Nanobody variants against a Kytococcus PKD domain-containing protein

The target was a PKD domain-containing protein from Kytococcus.

Target sequence: MCTEAEIKCDTAPGDGPWMVIARRELLTEDDSVQSTWEEIGSTCFPEAIPGRSGQVADARIAKAFTVTKFALPVPATDPPRADPLVNKPVYFTTDFAEAGYESGEIRTIPPGQMLGRDLKIVPELKNITYDYGDGTTHGPTTNTGAPYPDGTITHTYETTDPVQPRITATYTGRYSLDGGPWRPLGIDVEVTGNPITLTPTEYTTELVQPPT

Starting nanobody, numbered sequentially rather than by an antibody scheme: QVQLQESGGGLVQPGSSLRLSCAASGFTFSDYHMHWVRQAPGKGPEWVSIISSDNNAKNYATSVKGRFSISRDNPSKTLYLQMNSLRPEDSAVYYCAREVYPDGELGWPGDDIDYRGQGTQVTVSS

The predicted pose of the binder on its target:
């Protein structure tokens, strides 16, 4: 069964609508019987339509990956305090939220969303970038950090201004169609987690009076 | 009714930066993924970037990756595109566009974008 498609964007004024996509079925082996044209959707971006460029489902697969709810990266610190000392190293690690797809976790896209195709995708963590919240960053790196004394992702705050550190993960991945071989997606998705708040504080030296 | 209004385009020299804005109204902005798309004269539309409804995930076309940055401010219902290191081939009308389905589920094939604005012209030339 062959399908023929035609793209019309004759109703797309500057502040609205979309290109109308129509298809018909070629119902005989010699294409002598055809269905009527049926509107099946709309877009103003026809390069996203599967099969037009000969790259069946590539844009659809990339979209499915991009809108995946990835596990958000979350900074954790050692010492685990919201008020780290100025001029002392803070050790950063990357945690991931419980919700969302983690690296290595297969997502199955229902066939109804993939023109009857069975799509599986698996995210792969490519790298992370630490934003320390004071205008400085570290990364891209594969180092998810560790606490004192073994950690190497450290940052020292020199003022008492509050900061909002956060982590950006870059996910790539692989996909499998219809139980076929896993192939690289060839795209990356940046995922930025929610910040934490740190308020660095200065040493306070107090002289303790001896008890009387 | 859904309205999208782009601004911030202009004539700039190669290597310059521009920041585009898109003001959204008539729908719950924070429920929708948003796109930037561009169209140069005599060419078909070209997808540029997507940002997730919750502002956590972003992706870019290969031609702009590393130079362009998409962002959004859900309280102000505003989408942004920061364009750095502009090249003559970036000259186009830039449109912000709304994903057809709310909240990130993969929709029916061919139903990716349902609304766009009037566009803002970016011209990169010496």
């Amino acid at each position: 069964m062959c399908t023929e498609a035609e793209i019309k964007c004759d109703t797309a004024p500057g502040d609205g609508p979309w290109m109308v996509i129509a298809r018909r079925e070629l119902l005989t082996e010699d294409d002598s019987v055809q269905s009527t044209w049926e509107e099946i959707g709309s877009t103003c971006f026809p390069e996203a339509i599967p099969g037009r460029s000969g790259q069946v489902a590539d844009a659809r697969i990339a979209k499915a990956f991009t809108v995946t709810k990835f596990a958000l990266p979350v900074p954790a610190t050692d010492p685990p305090r919201a008020d780290p000392l100025v001029n002392k190293p803070v050790y950063f690690t990357t945690d991931f939220a419980e919700a969302g797809y983690e690296s290595g976790e297969i997502r199955t896209i229902p066939p109804g969303q993939m023109l009857g195709r069975d799509l599986k995708i698996v995210p792969e963590l490519k790298n992370i970038t630490y934003d320390y919240g004071d205008g400085t960053t570290h990364g891209p790196t594969t180092n998810t950090g560790a606490p004192y004394p073994d950690g190497t992702i450290t940052h020292t705050y020199e003022t008492t201004d509050p900061v909002q550190p956060r982590i950006t993960a870059t996910y790539t991945g692989r996909y499998s169609l219809d139980g076929g071989p896993w192939r690289p997606l060839g795209i990356d998705v940046e995922v930025t987690g929610n910040p934490i708040t740190l308020t660095p504080t200065e040493y306070t030296t107090e002289l303790v009076q001896p008890p009387t | 009714q859904v309205q999208l209004q782009e601004s911030g385009g202009g004539l700039v020299q190669p290597g310059s930066s521009l920041r585009l804005s898109c003001a959204a109204s008539g729908f719950t902005f924070s429920d929708y993924h948003m796109h930037w798309v561009r169209q140069a004269p005599g060419k078909g539309p070209e997808w540029v970037s997507i940002i997730s409804s919750d502002n956590n995930a972003k992706n870019y076309a290969t031609s702009v990756k590393g130079r362009f940055s998409i962002s959004r401010d859900n309280p102000s219902k505003t989408l942004y595109l920061q364009m750095n290191s502009l090249r003559p081939e970036d000259s186009a009308v830039y449109y912000c566009a709304r994903e057809v389905y709310p909240d990130g589920e993969l929709g029916w094939p061919g139903d990716d974008i349902d609304y766009r604005g009037q566009g803002t012209q970016v011209t990169v030339s010496s």

Every structure and outcome here came from computational prediction, with nothing measured in a lab.

Round 1 tried W108E in the binder's CDR3 loop. The starting design had no reliable placement on the target, so Trp108 had no assignable contacts. The predicted binding call was no change. The variant could not be placed reliably either, and the start remained the running best.

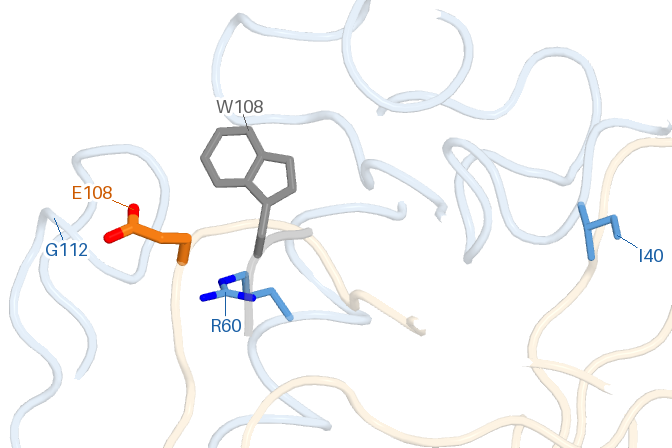
W108E with target Ile40, Arg60 and Gly112; close-ups show the old side chain in gray, the new in orange and target residues in blue. Here and below, any dashes link polar atoms that lie close in one sampled model; the discussion ignores those that don't recur across predictions.

Round 2 made N56H in CDR2, where Asn56 likewise had no trustworthy contacts. Taken on its own, N56H appeared to favor binding in the model, and it was kept. His56 lay against target Leu72 and made two hydrogen bonds to the backbone of target Thr192, one from its own backbone and one from its side chain. This pairing may have anchored CDR2 along a target strand.

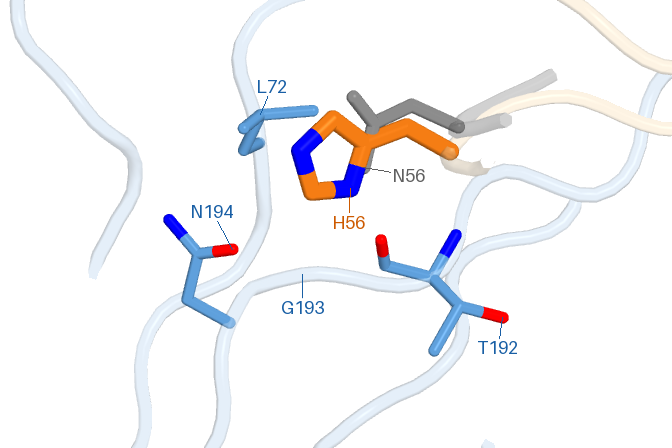
N56H with target Leu72, Thr192, Gly193 and Asn194.

Round 3 tried K58I in CDR2, where Lys58 shared a backbone hydrogen bond with target Glu190. Relative to the running best, K58I was predicted to bind worse and was dropped. Ile58 kept that bond in a shifted pose, so the cost may have come from removing a positive charge near the acidic glutamate.

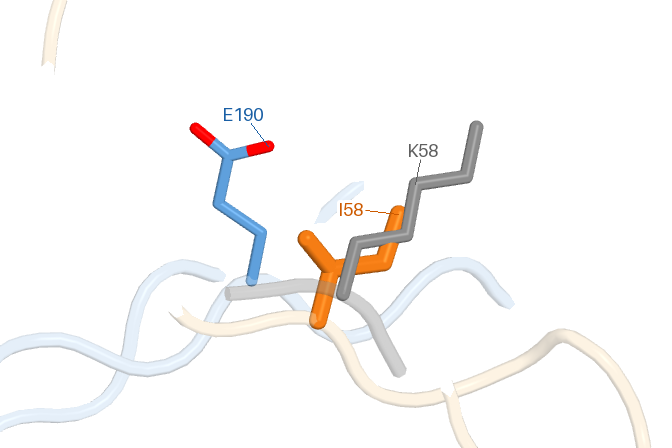
K58I with target Glu190.

Round 4 made K58R, replacing the same lysine paired with target Glu190. Predicted binding came out stronger, and the change joined N56H in the running best. The binder moved, and Arg58 kept the backbone bond, packed against target Glu190 and hydrogen-bonded to target Thr192. Its long side chain and branched, positive tip probably let it engage both strand residues.

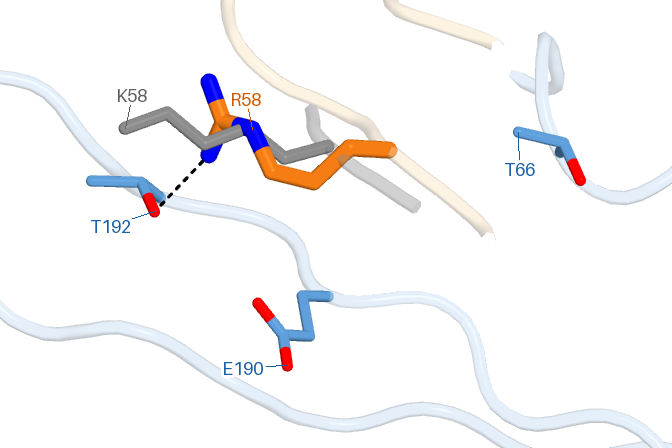
K58R with target Thr66, Glu190 and Thr192.

Round 5 combined H56N and A57R. His56 had contacted target Leu72 and Thr192, while Ala57 only grazed target Thr66, Val189, Glu190 and Val191. The computed call was a loss, and both were discarded. Asn56 reproduced the histidine's contacts, and Arg57 bonded to the backbone of target Thr68 and pressed against target Lys69, Phe70 and Val191. However, the pose moved and binder Asp54 lost its salt bridge to target Lys69. That may have outweighed the added contacts, though neither change could be blamed alone.

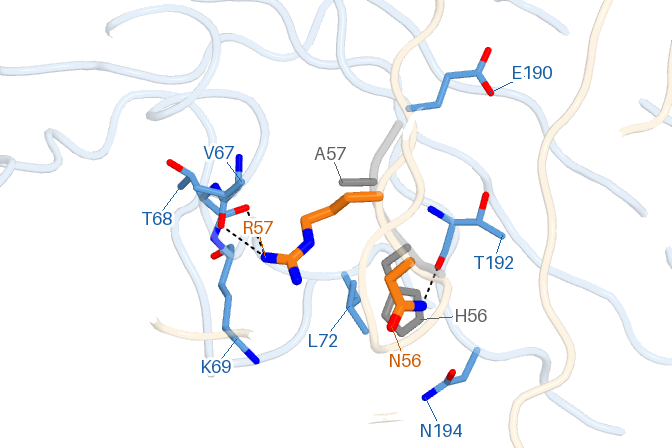
H56N and A57R with target Thr68, Lys69, Leu72 and Thr192.

Round 6 paired A57I, at that lightly touching alanine, with L106I in CDR3, where Leu106 rested on target Gln113. Together they appeared to disfavor modelled binding strongly, and neither was kept. In an altered pose, Ile57 packed against target Thr66 and Phe70, while Ile106 made only glancing contacts. Extra bulk at binder position 57 may have crowded the strand pairing, but this round could not separate the changes.

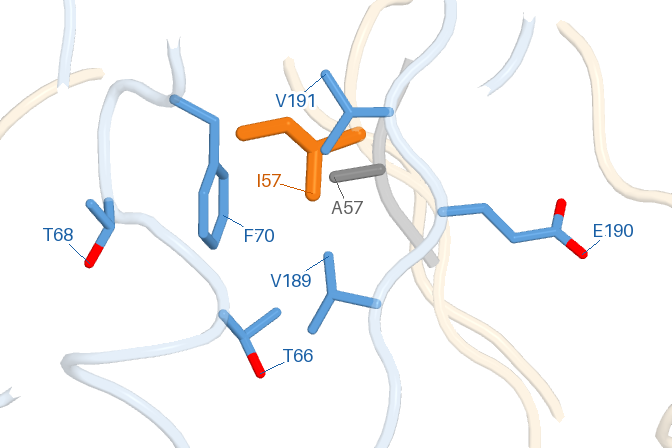
A57I with target Thr66, Phe70, Val189 and Val191.

Round 7 tried W108D. In the running best, Trp108 lay against target Gln113 and Met114. The variant was expected to bind about the same and was not adopted. Asp108 only brushed target Arg60, but binder Leu106 settled against target Arg60 and Lys63, perhaps offsetting the lost aromatic packing.

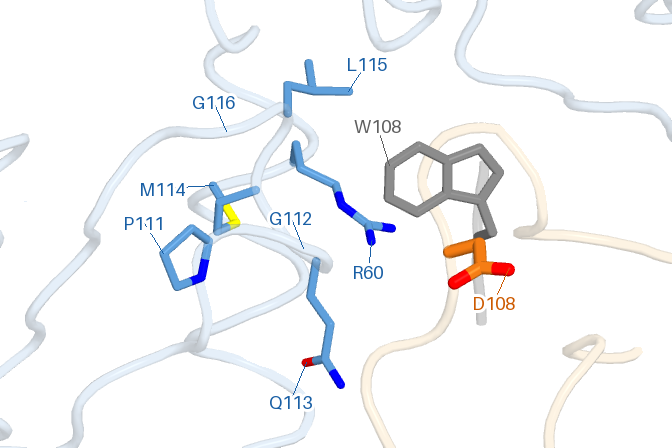
W108D with target Arg60, Gln113 and Met114.

Round 8 combined D103N and G107Q in CDR3. Asp103 had formed a salt bridge with target Lys69, and Gly107 had no lasting contact. Predicted binding came out about equal, so the running best stood. Asn103 lost the bridge, while the backbone of Gln107 hydrogen-bonded to target Arg60. Either the bridge mattered little or the two effects cancelled.

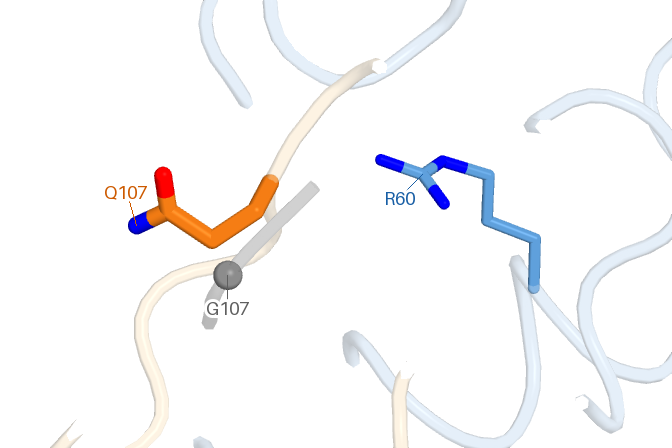
G107Q with target Arg60.

Round 9 tried H56L, replacing the histidine that met target Leu72 and Thr192. The predicted call was a large loss, and His56 stayed. Leu56 preserved the packing and backbone pairing in a shifted pose, but its nonpolar side chain could not hydrogen-bond to target Thr192. That bond probably mattered, although asparagine also made it in round 5, so it did not explain histidine's advantage in round 2.

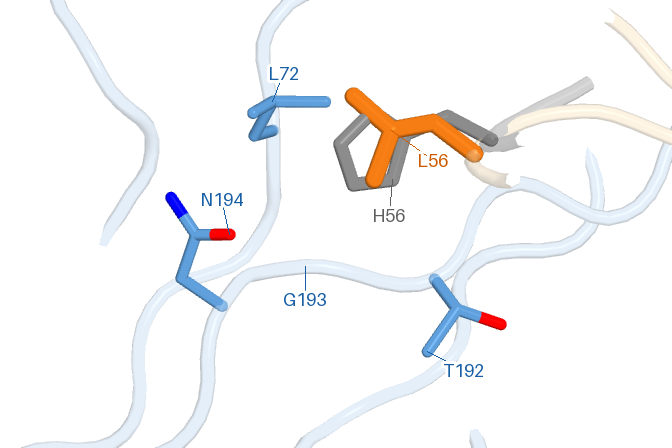
H56L with target Leu72, Thr192, Gly193 and Asn194.

Round 10 made P109D in CDR3, where Pro109 sat against the target's helical residues Ala48 and Arg60. On its own, P109D appeared binding-neutral in the prediction and was set aside. Asp109 found no steady partner as the binder moved, suggesting that the proline's packing was dispensable.

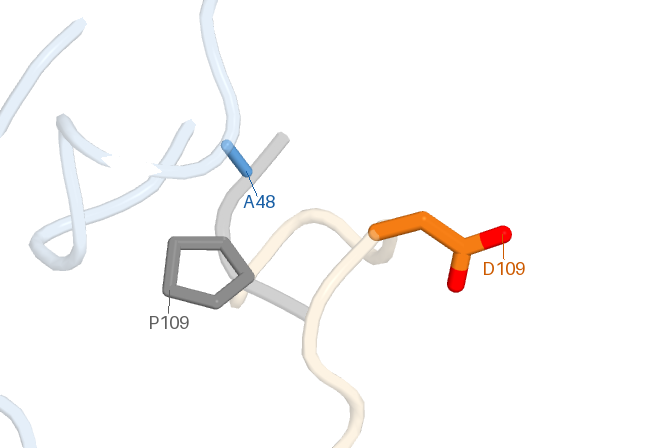
P109D with target Ala48, the old binder overlaid on the new pose.

Round 11 tested L106I alone, at the leucine touching target Gln113. Relative to the running best, it was predicted to bind about the same and was not kept. Ile106 packed against target Ala64 and Val67 instead, and binder Asn59 lost its hydrogen bond to target Thr66. Either hydrophobic side chain seemed to serve, pointing to A57I as the likely cause of the large loss in round 6.

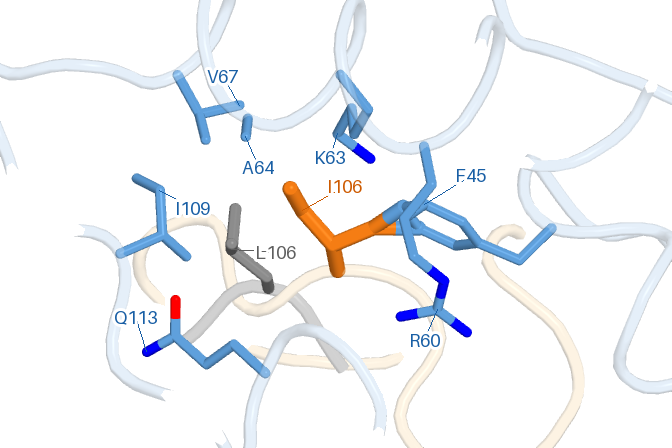
L106I with target Ala64, Val67 and Gln113.

Round 12 tried R58T, removing the arginine that engaged target Glu190 and Thr192. Computed binding came out weaker, and Arg58 was retained. Thr58 kept only the backbone bond to target Glu190, and binder Ile50 came away from target Thr66. New contacts elsewhere, including binder Thr62 with target Asp15, apparently could not make up for the shorter, uncharged side chain.

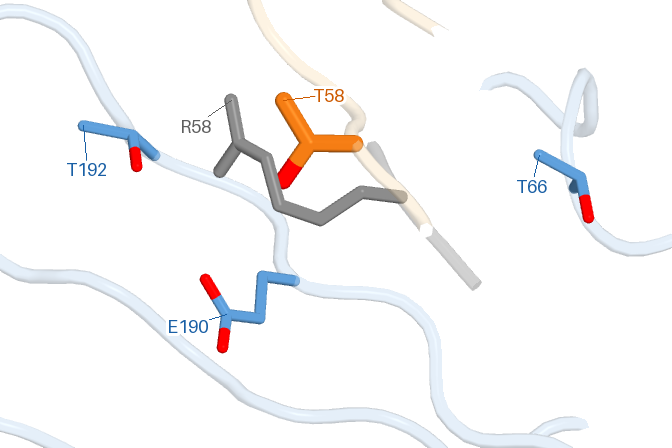
R58T with target Thr66, Glu190 and Thr192.

Round 13 made D54E in CDR2, where Asp54 formed a salt bridge with target Lys69. The modelled call was a large loss, and the change was rejected. Glu54 scarcely touched that lysine, and binder Asp103 lost its bridge to it too, although the shifted CDR3 gained contacts with target Arg60 and Gly112. Glutamate has the same charge but one more methylene group, so this site probably depended on side-chain length.

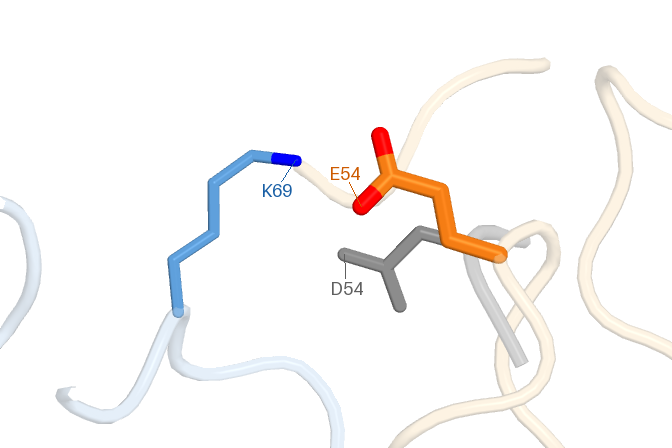
D54E with target Lys69.

Round 14 tried W108K, again replacing the tryptophan on target Gln113 and Met114. By itself, it appeared neutral for predicted binding and was left out. Lys108 only skimmed target Arg60, binder Leu106 gained packing against target Arg60 and Lys63, and binder Asn59 moved its hydrogen bond from target Thr66 to the backbone of target Asp188. With either charge tolerated, position 108 seemed to demand little.

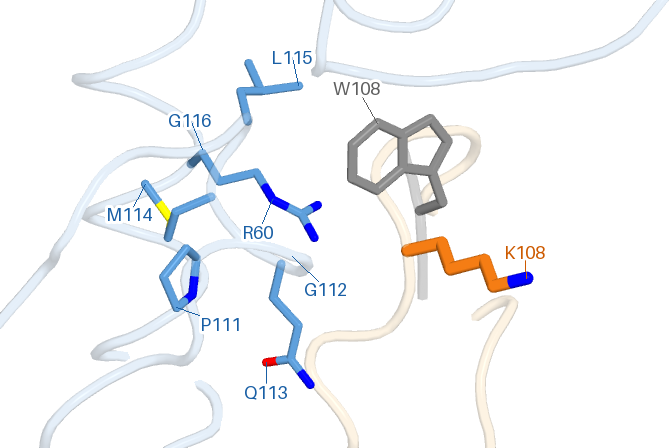
W108K with target Arg60, Gln113 and Met114.

Round 15 made Y115L in CDR3, where Tyr115 had no stable target contact. The variant was expected to bind about as well as the running best and was not carried forward. Leu115 made no stable contact either, which probably explained the indifference.

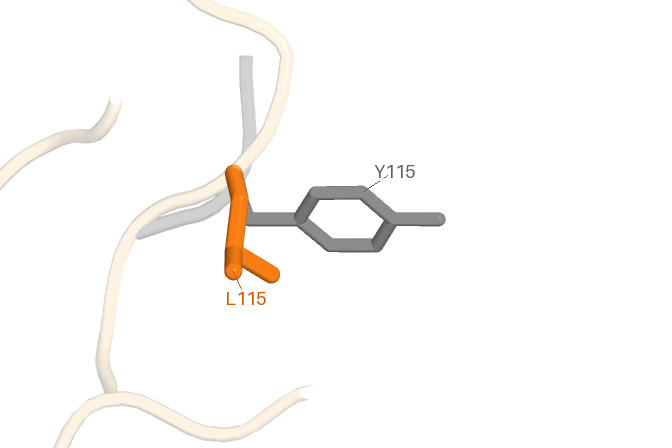
Y115L with the old binder overlaid on the new pose and no target residue near enough to draw.

Round 16 tried R58A at the arginine contacting target Glu190 and Thr192. Predicted binding came out weaker, and the running best was unchanged. Like isoleucine and threonine, Ala58 held only the backbone bond, again suggesting that a long, positive side chain added something beyond strand pairing.

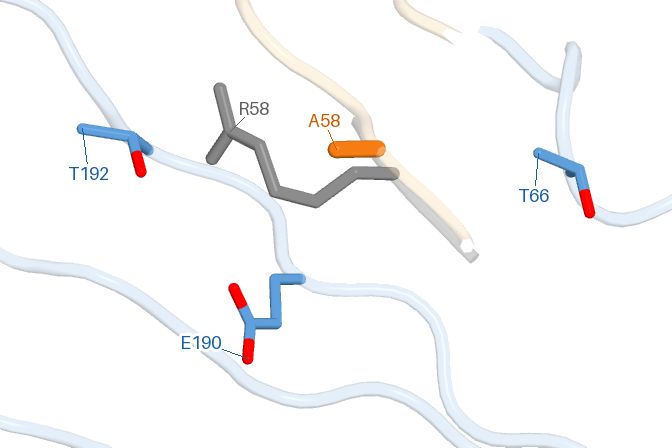
R58A with target Thr66, Glu190 and Thr192.

Round 17 combined N59V in CDR2 with Y115N. Asn59 had hydrogen-bonded to target Thr66 and leaned on target Val189, while Tyr115 had no steady partner. The predicted call was a gain, and both changes were kept. Val59 packed against target Val189, and Asn115 made no lasting contact. As the pose shifted, binder Tyr60 met target Glu190, binder Lys65 formed a salt bridge with target Asp188, and binder Leu106 reached target Lys63, while binder Arg58 lost its bond to target Thr192. Valine is hydrophobic and suits strands, so it may have improved the fit, but neither change was tested alone.

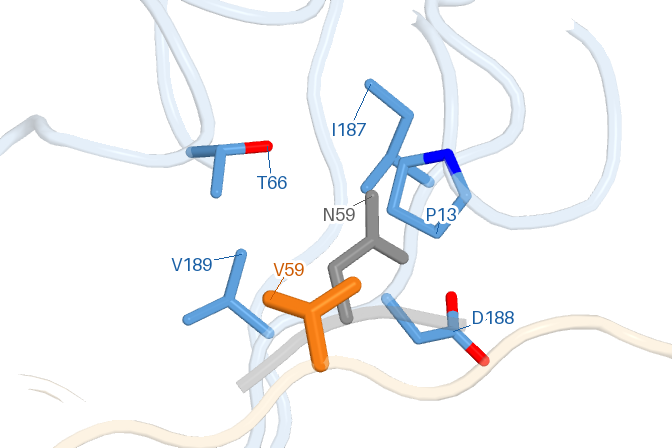
N59V with target Thr66, Asp188 and Val189.

The best design overall carried N56H, K58R, N59V and Y115N. It was predicted to bind far better than the start, with a confidently modelled interface.

Final sequence: QVQLQESGGGLVQPGSSLRLSCAASGFTFSDYHMHWVRQAPGKGPEWVSIISSDNHARVYATSVKGRFSISRDNPSKTLYLQMNSLRPEDSAVYYCAREVYPDGELGWPGDDIDNRGQGTQVTVSS

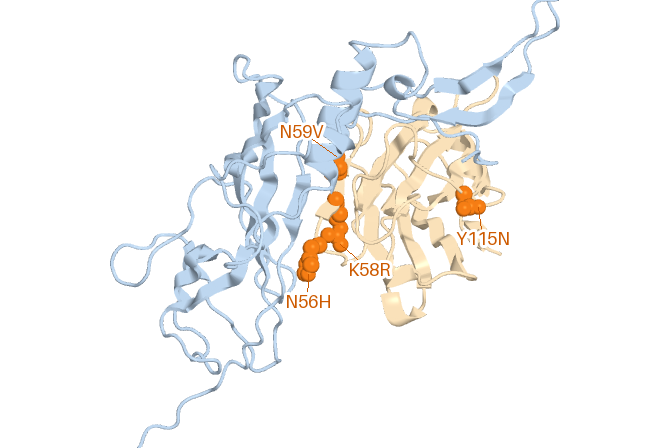
The whole final complex, with the target in pale blue, the binder in pale orange and side chains that differ from the start as orange spheres.

The predictions favored a binder whose CDR2 paired with the target strand from Val189 to Thr192. On the binder, they preferred histidine at 56 for packing and hydrogen bonding, arginine at 58 beside target Glu190, and probably a small residue at 57. Val59 was favored in company with Asn115. Aspartate was preferred to glutamate at 54, although its salt bridge was not among the final contacts.

Around that core, binder Trp47 and Ile50 rested on target Cys9 and Thr66, and framework residues Tyr60 and Lys65 added packing and a salt bridge. CDR3 covered the helical patch around target Arg60 and Lys63, with nonpolar Leu106 and Pro109 supplying packing, Gly107 a backbone hydrogen bond, and acidic Glu99 and Asp112 salt bridges to that lysine. Binder positions 106, 108, 109 and 115 tolerated the single changes tried. The predictions argued against glutamate at 54, leucine at 56, shorter uncharged residues at 58 and, less directly, bulk at 57.